User: What surface does this minibinder cover on its target, a putative transcriptional repressor from a viral metagenome?

Target sequence: MDLNAVKKGRRKVKVGDAPTKRQLHVLQYIWRRCEQGWPPTLAEIGTSCYPSAKEESSRQSARHCVYWLEKKGLLQRSPRIARGLKLTARGLAACQKEIT

Starting binder: GLPNLKPVKLSKKEAKIIIKHMIEDQEDEPEIKKALKAILKAKKTSEKKLIKKLKILYEYYESEETFAKIIVAYLILAKGKPAVIYVPVDDV

Computed backbone of the complex, before any changes:
């Protein structure tokens, strides 16, 4: 019996995976801000995309989403760069599929 | 470089919101969503069942950061214990 077959009912996130609805909403927000020339911080993502959360809970919710977007290859971060979030080619394509 | 970290104490309300957002962002993985919901509803779930769910979440997330937040939420929601997460001081 392949033990990995049982664990694969709990699939692993990988590059190329499609975003969830929440993840796409966040990615689209980041895209809009980047088009304006002002990439958002985690705090700003939290405020805009997680309005029911306050202060640290909103930031942590945003951080969790950005982590998954990076794991899926839709977003990348320049380390230690303020406002260093940038969509990858995959991320841009994902956002554009939702626009006619 | 490694970021400087600061401890941040989470309220019960904040812990609930973080878990709720993890559920909303979760892939279509019913077992993982069920485990996160059990943490959210810890008062109505036996400790033995919660530990089993925590093991499932530990194996799934692989990320120490993500699982640490789940453990902090468990401590706050199930055990009623104050707990902190560690966040970068210049979180960008």
């Amino acid at each position: 019996m392949d033990l990995n077959a049982v664990k694969k009912g709990r699939r692993k996130v990988k590059v190329g995976d499609a975003p969830t609805k929440r993840q796409l909403h966040v990615l689209q927000y980041i895209w809009r801000r980047c088009e304006q020339g002002w990439p958002p911080t985690l705090a700003e993502i939290g405020t805009s995309c997680y309005p029911s959360a306050k202060e640290e809970s909103s930031r942590q919710s945003a951080r969790h989403c950005v982590y998954w977007l990076e794991k899926k290859g839709l977003l990348q971060r320049s380390p230690r760069i303020a406002r260093g979030l940038k969509l990858t080619a995959r991320g841009l394509a994902a956002c554009q599929k939702e626009i006619t | 470089g490694l970021p400087n970290l600061k401890p941040v104490k989470l309220s019960k309300k904040e812990a609930k919101i973080i878990i709720k957002h993890m559920i909303e962002d979760q892939e279509d993985e019913p077992e993982i969503k069920k485990a996160l919901k059990a943490i959210l509803k810890a008062k109505k779930t036996s400790e033995k069942k919660l530990i089993k769910k925590l093991k499932i979440l530990y194996e799934y997330y692989e990320s120490e950061e993500t699982f640490a937040k789940i453990i902090v939420a468990y401590l706050i929601l199930a055990k009623g214990k104050p707990a902190v997460i560690y966040v970068p001081v210049d979180d960008v």

Model: It covers mainly the target's helical face from Glu56 to Lys72, along with Arg22 and Tyr50, and reaches a basic stretch from Arg10 to Lys12. The binder's first helix supplies many of the contacts. All structures here are predicted, and the binding verdicts are computed from their interfaces rather than measured.

User: Estimate whether Asp25Glu + Asp91Glu + Val92Ile in the binder improves, impairs or maintains binding.

Model: It likely impairs it. In the first helix, residue 25 leaves the target's Arg22 to hydrogen-bond with Thr20 and Gln23. At the tail, Glu91 gains a salt bridge to target Arg63, but residue 92 loses its backbone hydrogen bond to Leu42. Binder Glu27 also loses its bridge to Lys72. The losses may outweigh the gains, and the starting binder remains the working design.

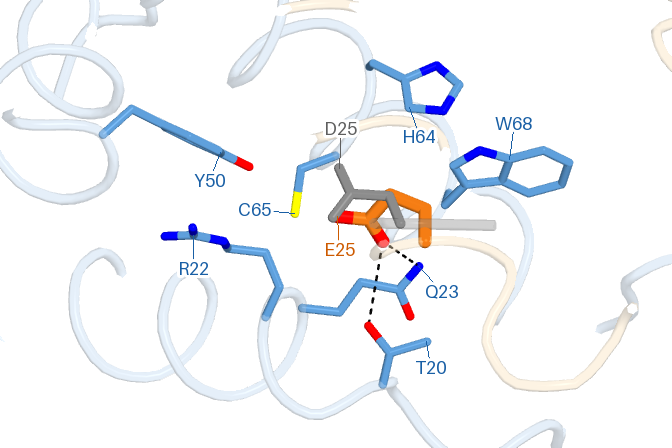
Asp25Glu near target Thr20, Arg22 and Gln23, with the old side chain gray, the new one orange and target residues blue. Throughout, dashed lines are the polar contacts of just the one model drawn; the text follows the consensus of the predictions, so the two can differ.

User: Does the binder bind better with Leu2Tyr + Asp25Ala?

Model: No, it is predicted to bind far worse. Binder Leu2 only grazes the target's Arg80, while Asp25 rests against Arg22. Alanine removes an acid from that basic neighbourhood, which may matter, but the mutant has no reliable placement from which to read new contacts.

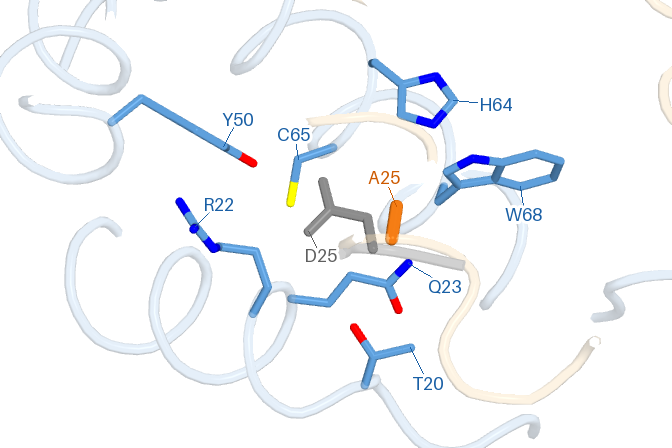
Asp25Ala, overlaid on the earlier pose, near target Arg22, Gln23 and His64.

User: Tell me if Leu2Tyr + Ile17Lys + Asp91Ile compromises binding.

Model: Yes, severely, according to the prediction. Binder Ile17, in the first helix, lies against the target's small Ala53 and Ser57, where a charged lysine seems a poor fit. The other two positions make only glancing contact. The mutant's pose is uncertain, and it shares Leu2Tyr with the previous one, so the lysine cannot be singled out.

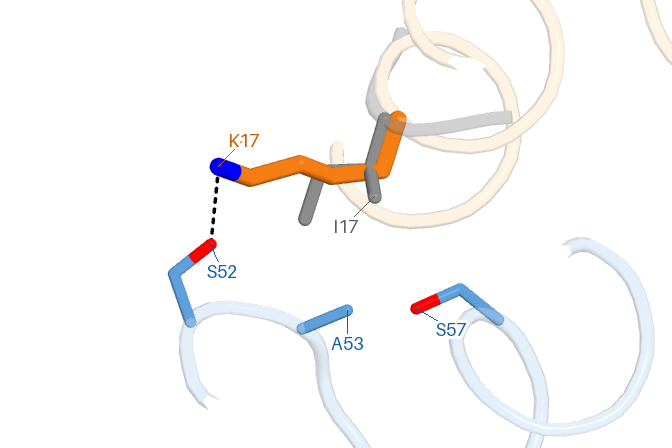
Ile17Lys beside target Ser52, Ala53 and Ser57.

User: Would Leu10Glu + Glu24Val + Ile85Val disrupt binding?

Model: Yes, modelled binding is weaker. Valine cannot keep binder Glu24's salt bridge to target Arg22. Glu10 puts an acid near the target's Glu56, and Val85 shortens a strand residue that touches Gln60. Any of these could hurt, but the new arrangement is too uncertain to tell.

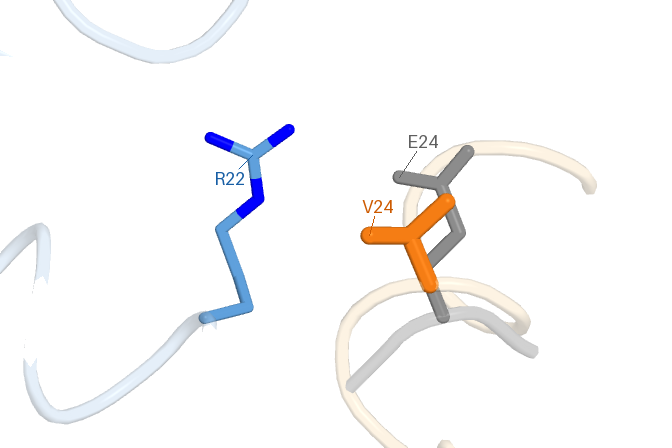
Glu24Val beside target Arg22.

User: Is His21Asn + Asp25Leu expected to increase affinity?

Model: No, a large decrease is expected. Binder His21 sits against the target's Tyr50 and hydrogen-bonds to Ser61. The swaps remove its ring and the acid one helical turn along, plausibly upsetting a polar patch, although no dependable pose emerges to confirm that.

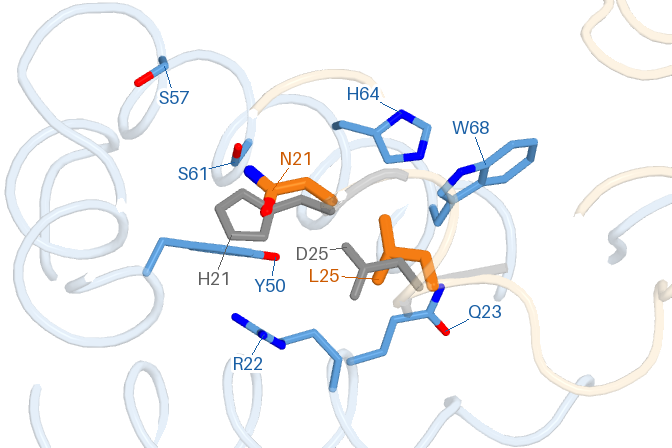
His21Asn + Asp25Leu, overlaid on the earlier pose, near target Arg22, Tyr50, Ser61 and His64.

User: Is Ile18Phe + Tyr60Phe harmful or helpful to the complex?

Model: Harmful, in the prediction. Binder Phe18 keeps isoleucine's contact with target Gln60 but loses Ser57. In the third helix, residue 60 moves from the target's Arg10 to Val13 and Trp68. Binder Lys6 gains a salt bridge to Glu56, but Lys69 and Ile85 stop resting on Gln60, and Glu27 loses Lys72. The larger ring at 18 may alter how the binder sits.

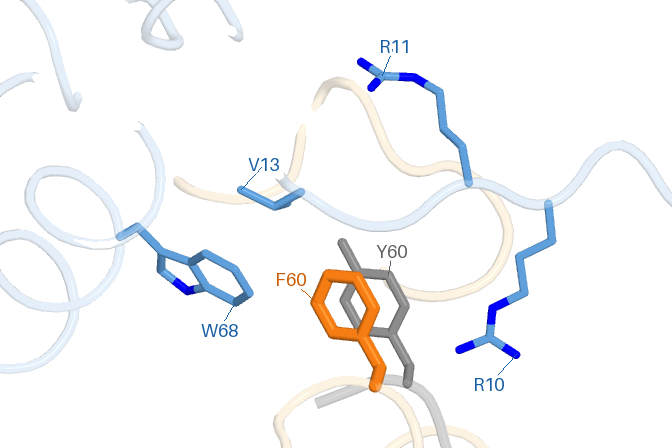
Tyr60Phe among target Arg10, Arg11, Val13 and Trp68.

User: How would Glu29Gln + Ala68Leu affect binding?

Model: It likely improves it. In the loop after the first helix, binder Glu29 touches target Arg11 and hydrogen-bonds to its backbone. Gln29 keeps both interactions and extends them to Arg10, perhaps because an amide can donate hydrogen bonds as well as accept them. Binder Pro30 and Glu31 now engage Gly9, and Asp25 shifts from Arg22 to Trp68. Leu68, in the fourth helix, has no lasting target contact but could act indirectly. Both swaps enter the working design.

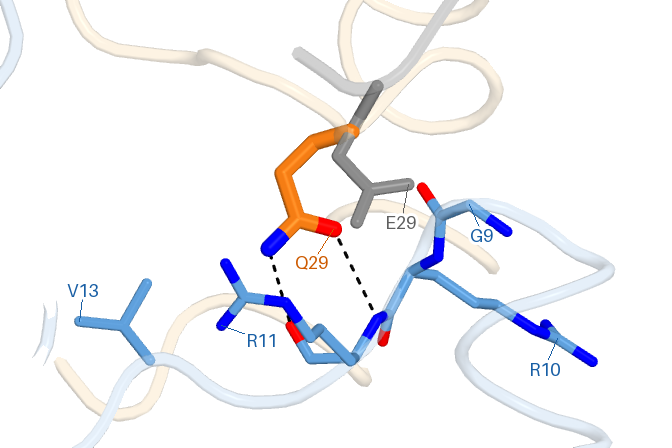
Glu29Gln beside target Gly9, Arg10 and Arg11.

User: Does it bind better still with Ser63Asp + Ile85Gln?

Model: No, predicted binding is worse. The binder's loop residue 63 touches target Tyr67 as either serine or aspartate, so the added charge finds no partner. Gln85 only brushes the target's Gln60, where isoleucine sat against it. Losing that nonpolar contact may contribute.

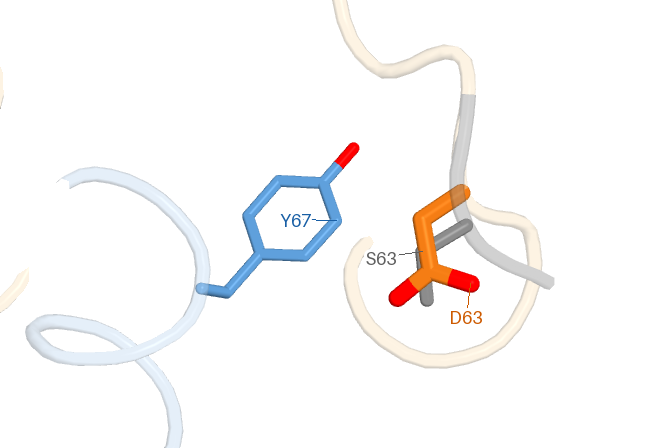
Ser63Asp beside target Tyr67.

User: Tell me whether Glu14Lys + Glu24Ser compromises binding.

Model: Yes, the modelled loss is large. Both swaps remove acids from the first helix: Glu14 lies against target Ser57, and Glu24 pairs with Arg22. More positive charge probably suits this basic target poorly, but the mutant cannot be placed with any certainty.

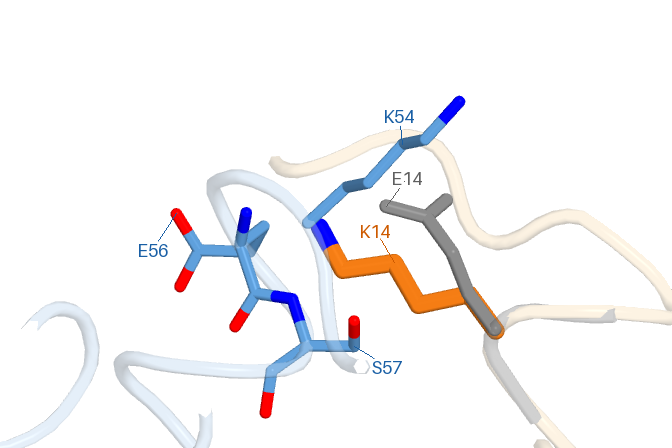
Glu14Lys, overlaid on the earlier pose, near target Lys54, Glu56 and Ser57.

User: Would His21Asn + Tyr61Phe disrupt binding?

Model: Yes, a major disruption is predicted. Binder Asn21 keeps histidine's contacts with target Tyr50 and Ser61 and adds a hydrogen bond to Arg22. Phe61 still lies against Trp68, and its backbone bonds to Tyr67. Binder Gln29 stops resting on Arg11, but the contacts hardly explain so large a drop. Both mutants containing Asn21 fare very poorly, each with a different companion swap.

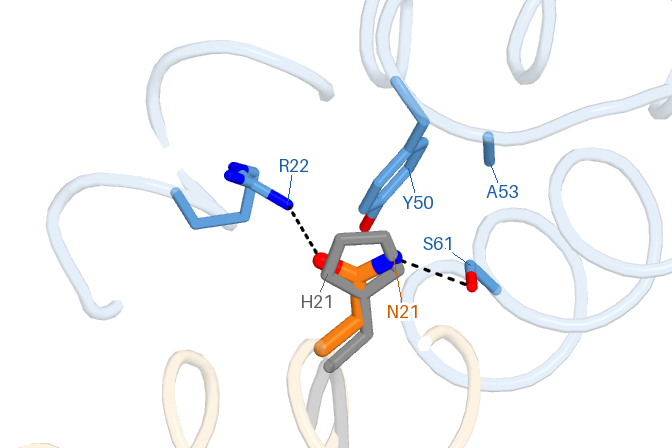
His21Asn among target Arg22, Tyr50, Ala53 and Ser61.

User: Should Ile32Glu + Val92Ala be expected to raise affinity?

Model: No, a decrease is expected. Binder Ile32, in the second helix, lies against target Arg10. Glutamate might seem a natural partner for arginine, yet it scarcely reaches it, and Gln29 loses Arg10 too. Ala92 gains a backbone hydrogen bond to Leu42, and binder Tyr61 gains His64 and Tyr67, apparently without making up for the loosened loop.

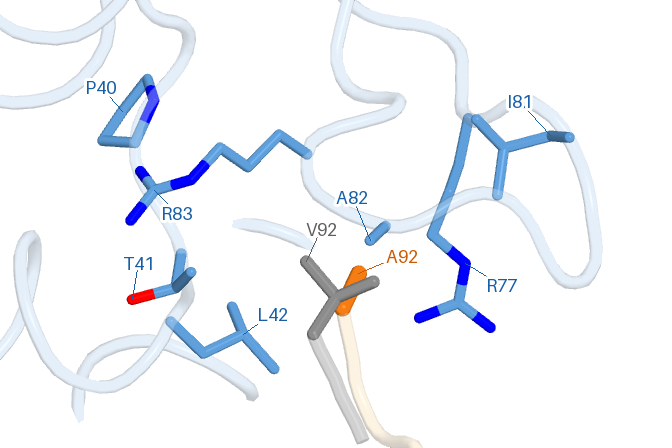
Val92Ala near target Thr41, Leu42, Arg77 and Ile81.

User: Is Gln26Ala + Glu65Gln harmful or helpful?

Model: It is computed to be harmful. In the fourth helix, binder Glu65 forms a salt bridge with target Arg63, whereas neutral Gln65 makes no lasting contact. Ala26 gives up a faint touch on Trp68, and Gln29 loosens from Arg10 and Arg11. The missing charge pair is a plausible cause.

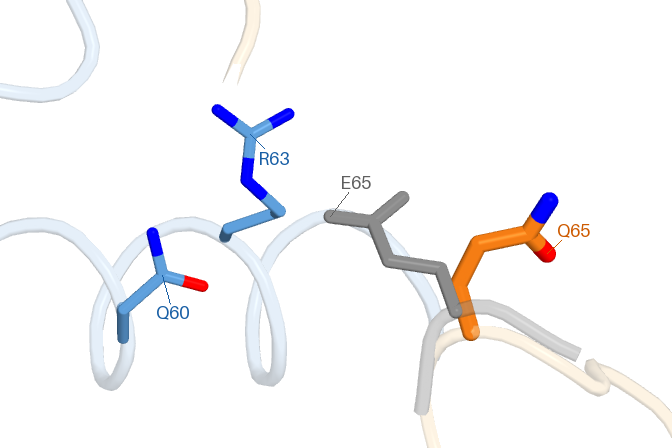
Glu65Gln near target Gln60 and Arg63.

User: Estimate what Asp25Glu + Lys69Arg does to binding.

Model: It likely impairs it. Binder Glu25 keeps aspartate's contact with target Trp68 and adds a hydrogen bond to Gln23. Arg69, like lysine, bonds to Gln60 and sits near the like-charged Arg63, though it no longer touches His64. The contacts give no clear reason, but this is another setback involving the longer acid at 25.

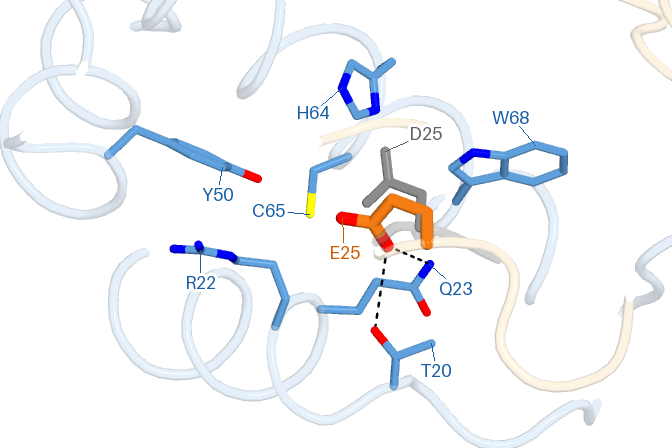
Asp25Glu near target Gln23, His64 and Trp68.

User: Does the binder bind better with Gln26Leu + Lys52Glu + Lys81Ile?

Model: Yes, it is predicted to. At the end of the first helix, Leu26 settles against the target's Trp68, which glutamine only skimmed, and a nonpolar side chain suits that ring. Binder Ile56 gains Arg10 and Tyr60 bonds to Arg11's backbone, while Gln29 gives up some contacts there. Positions 52 and 81 stay off the interface, but losing two lysines may help against a basic target, so the credit cannot be divided. All three swaps join the working design.

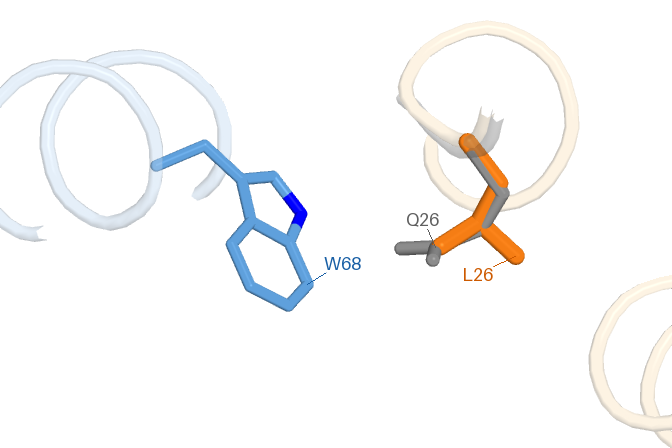
Gln26Leu beside target Trp68.

User: Tell me if Gln29Glu + Val89Thr compromises binding.

Model: Yes, heavily, in the prediction. Returning binder residue 29 to glutamate loses the hydrogen bond to target Arg11's backbone and leaves only a faint touch on Arg10. Binder Pro30 and Glu31 lose interactions with Gly9, and Asp25 leaves Trp68. Residue 89 has no stable target contact either way. This supports glutamine at 29 without isolating its effect.

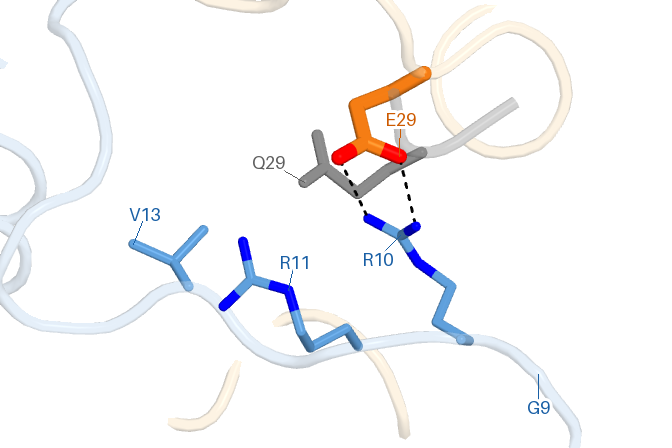
Gln29Glu near target Gly9, Arg10, Arg11 and Val13.

User: Would Glu27Asp + Ile56Lys disrupt binding?

Model: Yes, it is predicted to weaken it. The binder's loop residue 27 trades contact with target Thr20 for a salt bridge to Lys72. In the third helix, Lys56 loses isoleucine's contact with Arg10, possibly through charge repulsion. Binder Glu31 also loses its backbone bond to Gly9, and Asp25 leaves Trp68.

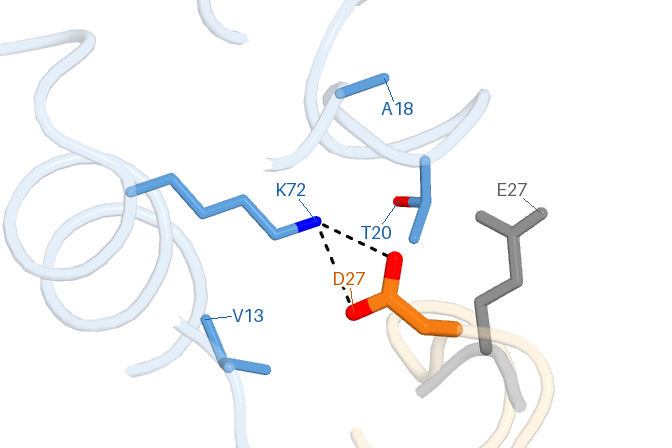
Glu27Asp near target Thr20 and Lys72.

User: Is Tyr61His + Glu62Gln expected to increase affinity?

Model: No, a large decrease is expected. Binder Tyr61 lies against the target's His64 and Trp68, and the smaller histidine holds neither. Gln62 finds new contacts with Val13, Tyr67 and Trp68, but gives up glutamate's salt bridges to Lys12 and Lys71. Losing aromatic contact and charge pairing together probably accounts for the drop.

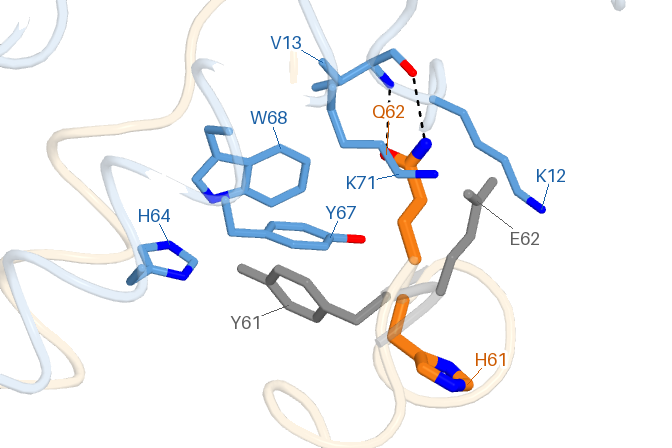
Tyr61His + Glu62Gln near target Lys12, His64, Trp68 and Lys71.

User: Is Tyr58Arg + Ser63Leu harmful or helpful to the complex?

Model: Helpful, by prediction, although neither new side chain holds on to the target. Residue 58, in the third helix, has no lasting contact before or after, and Leu63 loses serine's contact with target Tyr67. Elsewhere, binder Lys6 gains a salt bridge to Glu56, Asp25 leaves Trp68 and bonds through its backbone to Thr20, and Glu14 and Ile17 leave Ser57. The benefit may come from a shift in how the binder sits. Both swaps are kept.

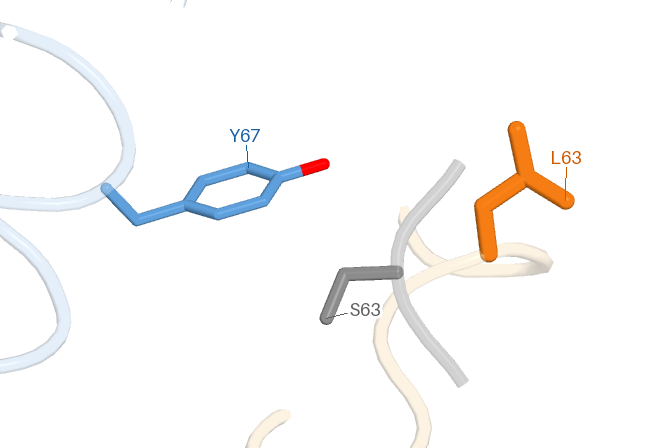
Ser63Leu near target Tyr67.

User: Which design is best overall, and what does this target want?

Model: The best carries Gln26Leu + Glu29Gln + Lys52Glu + Tyr58Arg + Ser63Leu + Ala68Leu + Lys81Ile. It is predicted to bind far better than the starting binder, with a confidently modelled interface.

Final binder: GLPNLKPVKLSKKEAKIIIKHMIEDLEDQPEIKKALKAILKAKKTSEKKLIEKLKILREYYELEETFLKIIVAYLILAKGIPAVIYVPVDDV

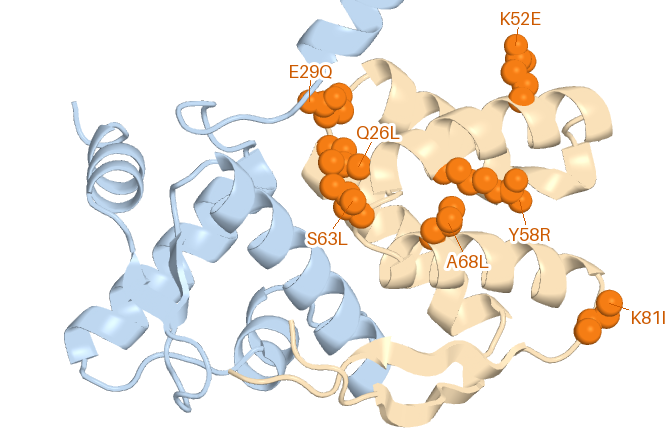
The final complex, with the target pale blue, the binder pale orange and side chains that differ from the start as orange spheres.

The predictions favor a first helix with nonpolar Ile17, Ile18 and Met22 along the target's Ala53, Ser57, Gln60 and His64. Its polar side uses His21 against target Tyr50 and Ser61, Glu24 against Arg22, and a short acid at 25, which in the final design hydrogen-bonds to Tyr50, His64 and the backbone of Cys65.

They also favor nonpolar and aromatic cover for the target's His64, Tyr67 and Trp68, supplied by binder Leu26, Tyr60, Tyr61 and Phe67, and a neutral glutamine at 29, now resting on target Val13. Acids meet the surrounding positive charges: binder Asp28 pairs with Lys72, Glu64 with Arg63, Asp90 with Arg59 and Asp91 with Arg77.

The predictions argue against replacing binder His21, Glu24, Asp25 or Tyr61, neutralizing Glu62 or Glu65, or putting charges in place of the isoleucines at 17, 32 and 56. Every swap comes with companions, so these preferences remain inferences, and a new salt bridge or hydrogen bond does not by itself signal better predicted binding.